A binder for this site must cover exposed nonpolar side chains while accommodating the charged groups around them, which are costly to strip of water. The site is a mostly helical surface on the B5 domain of the phenylalanine--tRNA ligase beta subunit from Rhodopirellula baltica, and the binder is a nanobody. However plausible they seem, all structures and binding effects here are computed, not measured.

Target sequence: PARETVLLRPKRVAALLGLEIETAELDKILRSLGCEVSAFADGLQCVPPSWRHDLTREVDLIEEVARIHGYDQIPE

Starting nanobody: QLQLVESGGGLVQAGGSMRLSCAASRNDGILAIGWHRQAPGKQRELVAKILGHRPIYADSVKGRFTISRDNTKNTVYLQMNSLKVEDTAVYYCAAFDDPSDQWYWGQGTQVTVSS

A model of the two together, with the target as the first chain:
């Protein structure tokens, strides 16, 4: 099956995690996961690596951002 | 819109257990769902939430509380064990709705832990 492009919007990251992460930092995190990343309208287009079948939705990417960025920096 | 209804709160002795339930009016479109609490005179704080499929716990409850989700019943549960007096608070269910891009909150349920 073809790998799907997943859009990651910094505003959604902030809404779900309760903290703002710079787009440059998001780009760095996604690339560290093996994603191919390009700029798009409201954020980043991400093509996850073929072996990451669990990364199919924006929230999946946000979960990985939270894991890599660190839960210690999430308010509340 | 999205409606959240908490249940299961009440009075319990320290060291006891209690299970809270939160029924959501629908299941689809919810990206995160969980529990916050607010003790009198204190700020509301995260207790536990499920982000996508990943549970996240406040340090103060790790090992004692367990969050779980039953999608067939549109319900999220908070199992609270080894309860302490400092767990006394109003517990609120909260969910992030994808279509409306916002958090929704329940009315809260009181949990009182007596020594």
């Amino acid at each position: 099956p073809a790998r799907e492009t997943v859009l990651l919007r910094p505003k959604r990251v902030a809404a779900l995690l309760g903290l703002e992460i710079e787009t440059a930092e998001l780009d760095k995190i996604l690339r560290s996961l093996g994603c191919e990343v390009s700029a798009f309208a409201d954020g980043l287009q991400c093509v996850p690596p073929s072996w990451r079948h669990d990364l199919t939705r924006e929230v999946d990417l946000i979960e990985e951002v939270a894991r890599i960025h660190g839960y210690d920096q999430i308010p509340e | 819109q999205l409606q959240l209804v908490e249940s299961g709160g009440g009075l319990v002795q320290a060291g006891g257990s209690m299970r809270l339930s939160c029924a959501a009016s629908r299941n689809d479109g919810i990206l995160a769902i969980g529990w916050h609490r607010q003790a009198p005179g204190k700020q509301r704080e995260l207790v536990a939430k499920i982000l996508g499929h990943r549970p996240i716990y406040a340090d103060s409850v790790k090992g004692r509380f367990t969050i779980s989700r039953d999608n067939t019943k549109n319900t999220v549960y908070l199992q609270m064990n080894s309860l302490k007096v400092e767990d006394t608070a109003v517990y609120y269910c909260a969910a992030f709705d994808d279509p409306s891009d916002q958090w929704y909150w329940g009315q809260g349920t009181q949990v009182t832990v007596s020594s």

Numbering is sequential along each chain, not by an antibody scheme. Initially, the binder's L31 (CDR1), L51 (CDR2) and F96 (CDR3) surround target L16, while its D98 and D101 form salt bridges with target R12.

## Variant 1: position 32

The mutation is A to M at position 32 in CDR1, where alanine grazes target L16. The result is a predicted loss against the starting design. No reliable pose emerges, but methionine may need more room than is available.

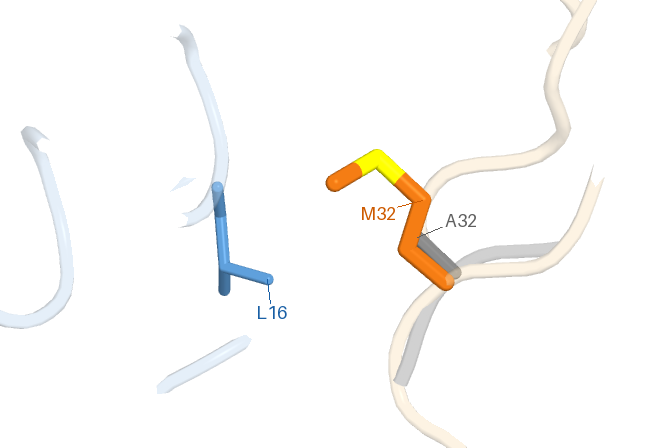
A to M at position 32 beside target L16, with the old side chain gray, the new one orange and target residues blue. Dashes in these pictures mark polar contacts in a single prediction; the discussion ignores those that don't recur across predictions.

## Variant 2: position 31

L to F at position 31 replaces a leucine resting against target L16 and V59. A loss is predicted. The placement is uncertain, though a rigid ring may fit here less well than leucine.

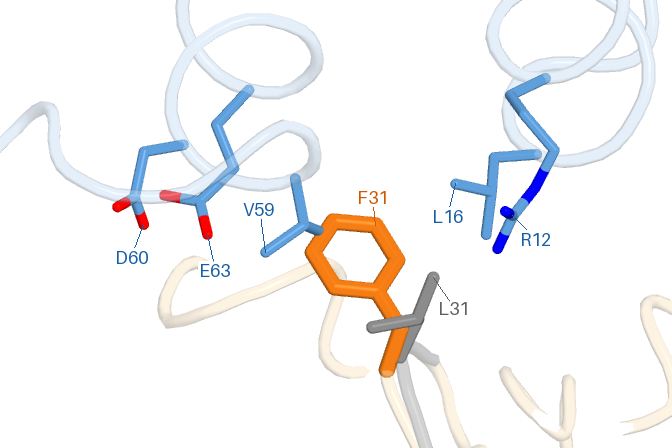
L to F at position 31, overlaid on the earlier pose, near target L16 and V59.

## Variant 3: position 51

L to W at position 51 enlarges a side chain touching target L16 and E63. This gives a predicted loss. There is no dependable structure, so crowding by the indole ring is only a guess.

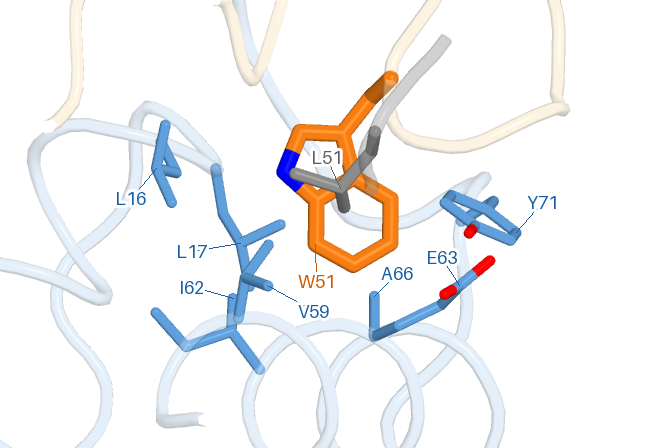
L to W at position 51, near target L16, I62 and E63.

## Variant 4: positions 32 and 101

A to I at position 32 accompanies D to T at position 101 in CDR3. The alanine brushes target L16, and the aspartate pairs with target R12. Together they bring a predicted loss, with no trustworthy pose. Added bulk, the removed charge or both could be responsible.

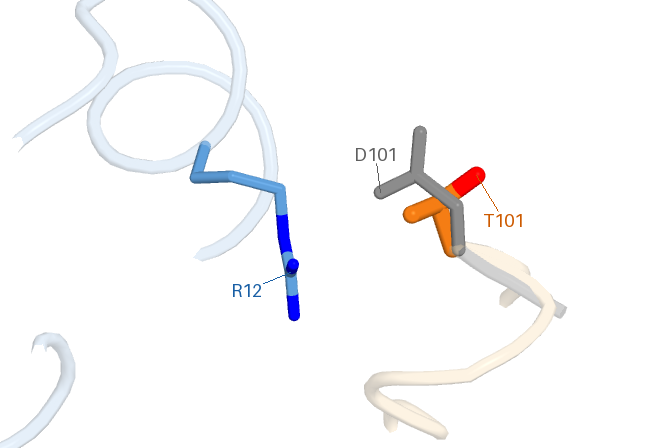
D to T at position 101, overlaid on the earlier pose, beside target R12.

## Variant 5: position 96

F to L at position 96 removes a ring lying against target A15 and L16. The prediction is a loss, so the starting design stays. The pose is unresolved, but leucine may lack the reach to cover this patch.

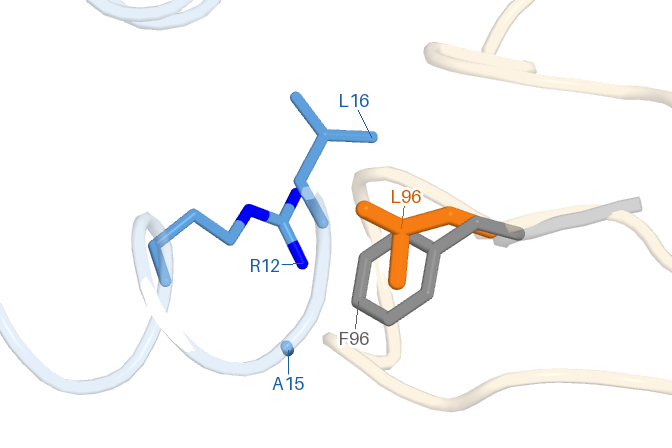
F to L at position 96, near target R12, A15 and L16.

## Variant 6: position 101

D to W at position 101 replaces the aspartate paired with target R12. A large predicted gain makes this the best design so far. W101 lies against target R12 and I62 and hydrogen bonds to the R12 backbone. The binder shifts, losing its D98 salt bridge to target R12 and its H53 backbone hydrogen bond to target E63. Arginine has a nonpolar stem as well as a charged tip, and covering it and the nearby isoleucine probably outweighs those lost bonds.

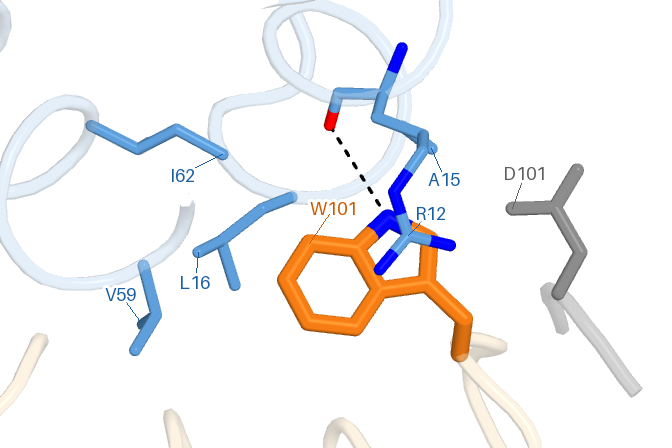
D to W at position 101, near target R12, L16 and I62.

## Variant 7: position 96

With W101 carried forward, F to L at position 96 again alters the contact with target A15 and L16. This time the predicted loss is large, and no convincing pose appears. Tryptophan apparently cannot make up for what phenylalanine supplies.

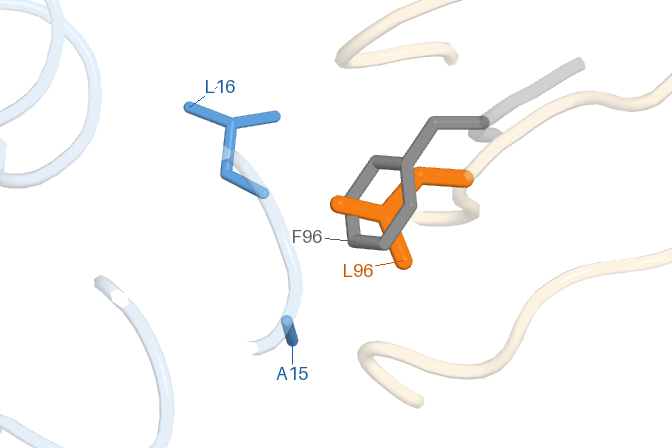
F to L at position 96, beside target A15 and L16.

## Variant 8: positions 31 and 55

L to D at position 31 comes with P to A at position 55 in CDR2. The leucine now contacts target V59, while the proline skims target I74 and E76. The pair produces a large predicted loss, with uncertain geometry. A carboxylate may be poorly solvated beside valine, and removing proline may loosen the loop, but the effects cannot be separated.

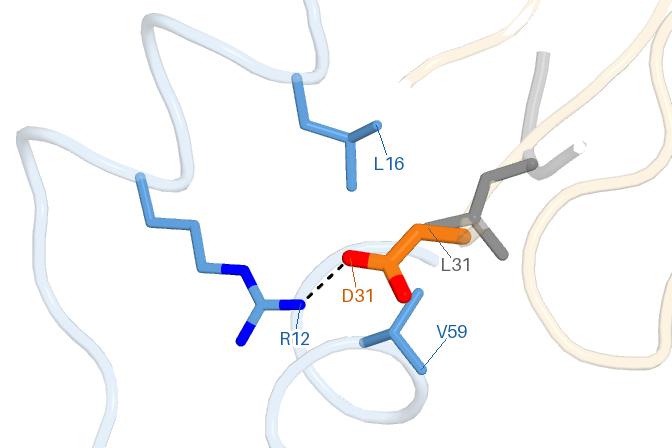
L to D at position 31, near target R12, L16 and V59.

## Variant 9: position 52

G to N at position 52 adds a side chain where CDR2 has no lasting target contact. It yields a predicted gain, and N52 joins W101 in the best design so far. In a shifted pose, N52 hydrogen bonds to target R57, D60 and E63 and rests against V59 and E63. Binder R54 also settles against target E63. An amide both donates and accepts hydrogen bonds, which likely suits this patch of mixed charges.

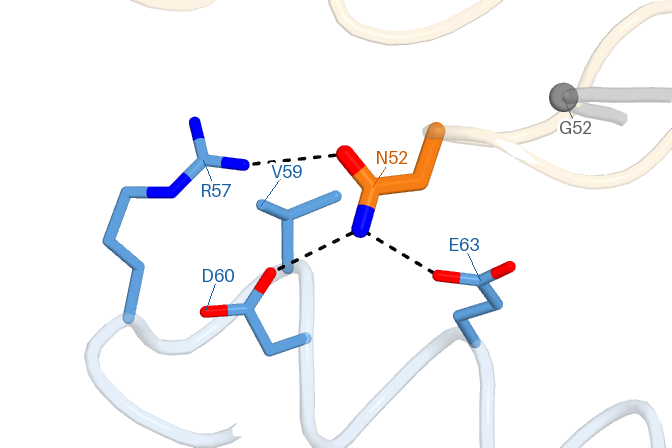
G to N at position 52, among target R57, V59, D60 and E63.

## Variant 10: position 31

L to G at position 31 deletes the side chain touching target V59. A large predicted loss follows. Glycine only grazes target R12 and L16, and the binder moves. Its K49 and L51 gain contacts, but its N52 loses hold of target E63 and its R54 stops packing there. Leucine therefore seems to help position CDR2 as well as cover the valine.

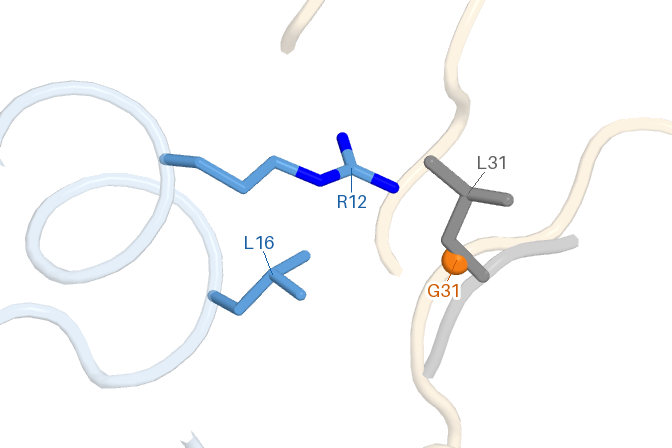
L to G at position 31, with the old binder overlaid on the new pose, near target R12 and L16.

## Variant 11: position 51

L to E at position 51 puts an acid where leucine meets target L16. The predicted loss is large. No pose is dependable, but burying a negative charge near target E63 is probably costly.

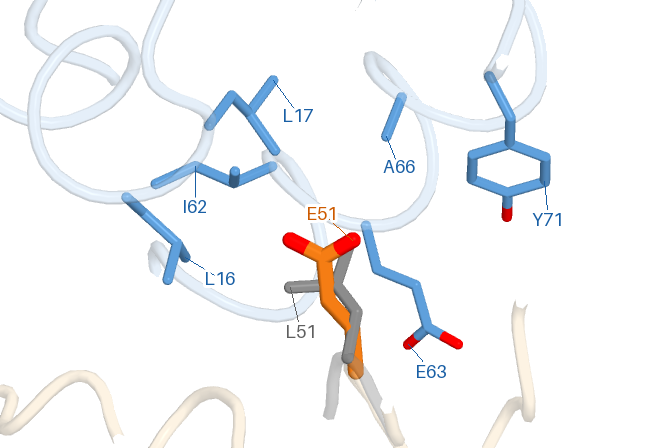
L to E at position 51, overlaid on the earlier pose, near target L16 and E63.

## Variant 12: position 101

W to Q at position 101 replaces the ring that covers target R12 and I62 and bonds to the R12 backbone. The outcome is a large predicted loss, without a reliable structure. Glutamine can also donate hydrogen bonds, which suggests that tryptophan's broad surface matters.

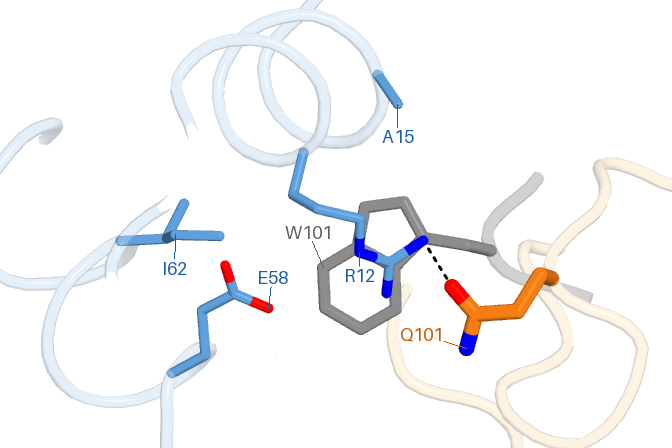
W to Q at position 101, near target R12 and I62.

## Variant 13: position 52

N to Y at position 52 exchanges the amide bonded to target R57, D60 and E63 for a phenol. Predicted binding is about unchanged, and N52 stays. Tyrosine contacts target L16 and E63 and hydrogen bonds to the V59 and E63 backbones. As the pose shifts, binder L31, L51 and W101 gain packing, while R54 loses both its salt bridge to target E63 and its closeness to the like charge of R67. These changes may roughly cancel.

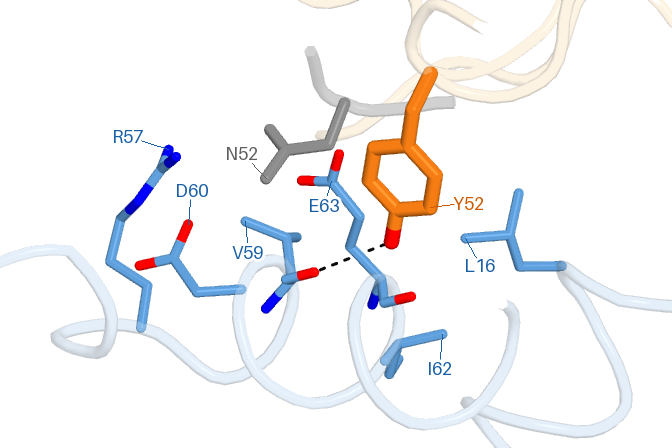
N to Y at position 52, near target L16, V59 and E63.

## Variant 14: position 96

F to M at position 96 swaps the ring on target A15 and L16 for a flexible chain. The prediction is essentially level, so F96 remains. Methionine keeps both contacts, perhaps reaching where branched leucine cannot. Binder K49 and W101 gain contacts with target L16, while W101 loses its bond to the target R12 backbone.

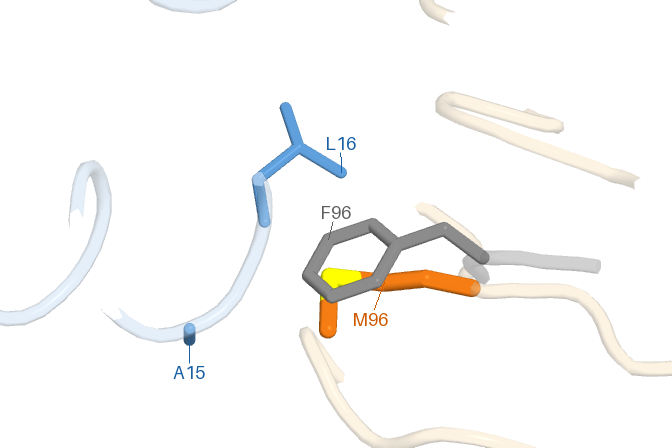
F to M at position 96, beside target A15 and L16.

## Variant 15: positions 54 and 100

R to L at position 54 in CDR2 is paired with S to T at position 100 in CDR3. The arginine forms a salt bridge with target E63 and hydrogen bonds to Y71, but lies against positively charged R67. The serine has no stable contact. A predicted gain carries both mutations into the best design so far. L54 nestles against target E63, A66 and R67, while T100 remains unengaged. Packing without charge repulsion is a likely explanation, though neither mutation is tested alone.

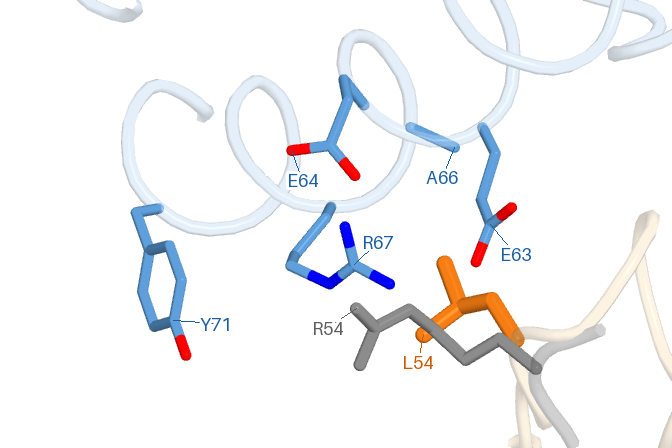
R to L at position 54, near target E63, A66, R67 and Y71.

## Variant 16: positions 53 and 102

H to N at position 53 in CDR2 accompanies Q to E at position 102 in CDR3. The histidine lightly brushes target R57 and E63, and the glutamine has no persistent target partner. Little change is predicted, and neither is kept. N53 only skims target E63 and E102 stays free, consistent with peripheral roles.

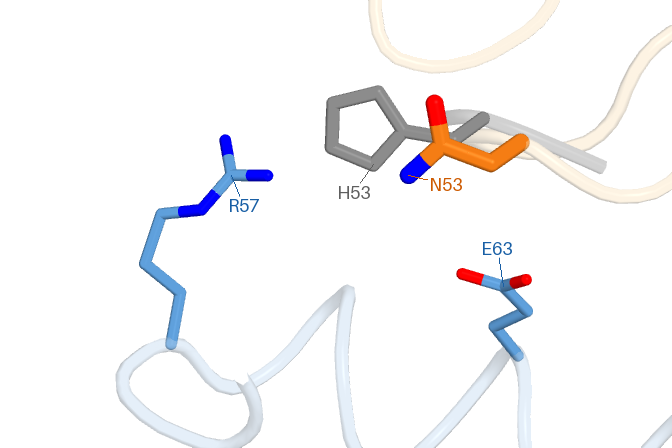
H to N at position 53, near target R57 and E63.

## Variant 17: positions 96 and 101

F to W at position 96 and W to Q at position 101 alter the rings covering target A15 and L16, and R12 and I62, respectively. The combination gives a predicted loss. W96 retains its partners, while Q101 touches and hydrogen bonds to target R12 but misses I62. Binder K49 and L51 gain contacts, and W103 loses its bond to the target L16 backbone. Variant 12 points to glutamine as a likely cause, leaving the effect of W96 unknown.

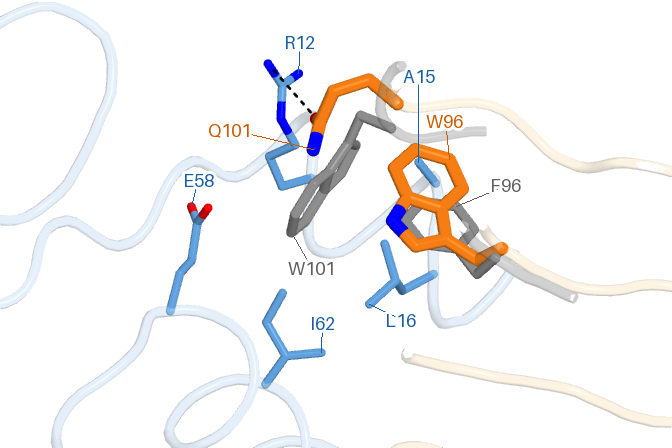
F to W at position 96 and W to Q at position 101, near target R12, A15, L16 and I62.

## What this target wants

The best design overall is variant 15, a large predicted gain over the start. It carries G to N at position 52, R to L at position 54, S to T at position 100 and D to W at position 101, and its interface is modelled with confidence.

Final nanobody: QLQLVESGGGLVQAGGSMRLSCAASRNDGILAIGWHRQAPGKQRELVAKILNHLPIYADSVKGRFTISRDNTKNTVYLQMNSLKVEDTAVYYCAAFDDPTWQWYWGQGTQVTVSS

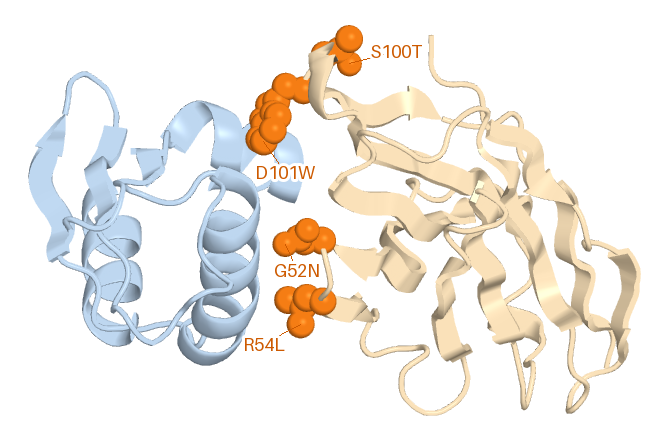
The final complex, with the target pale blue, the binder pale orange and side chains that differ from the start as orange spheres.

The predictions favor a fitted nonpolar core over target A15, L16 and V59, with leucines at binder positions 31 and 51 and phenylalanine or methionine at 96. Tryptophan at 101, covering target R12 and I62, gives the largest predicted gain, while binder W103 hydrogen bonds to the nearby target backbone.

Around target E63, they favor a neutral hydrogen-bonding side chain at binder position 52, either asparagine or tyrosine, and probably leucine over arginine at 54, beside target R67.

They disfavor glycine or phenylalanine at binder position 31, methionine at 32, tryptophan or glutamate at 51, leucine at 96 and glutamine at 101. Although the site is rich in charges, the predicted gains come with uncharged side chains that pack or hydrogen bond against it.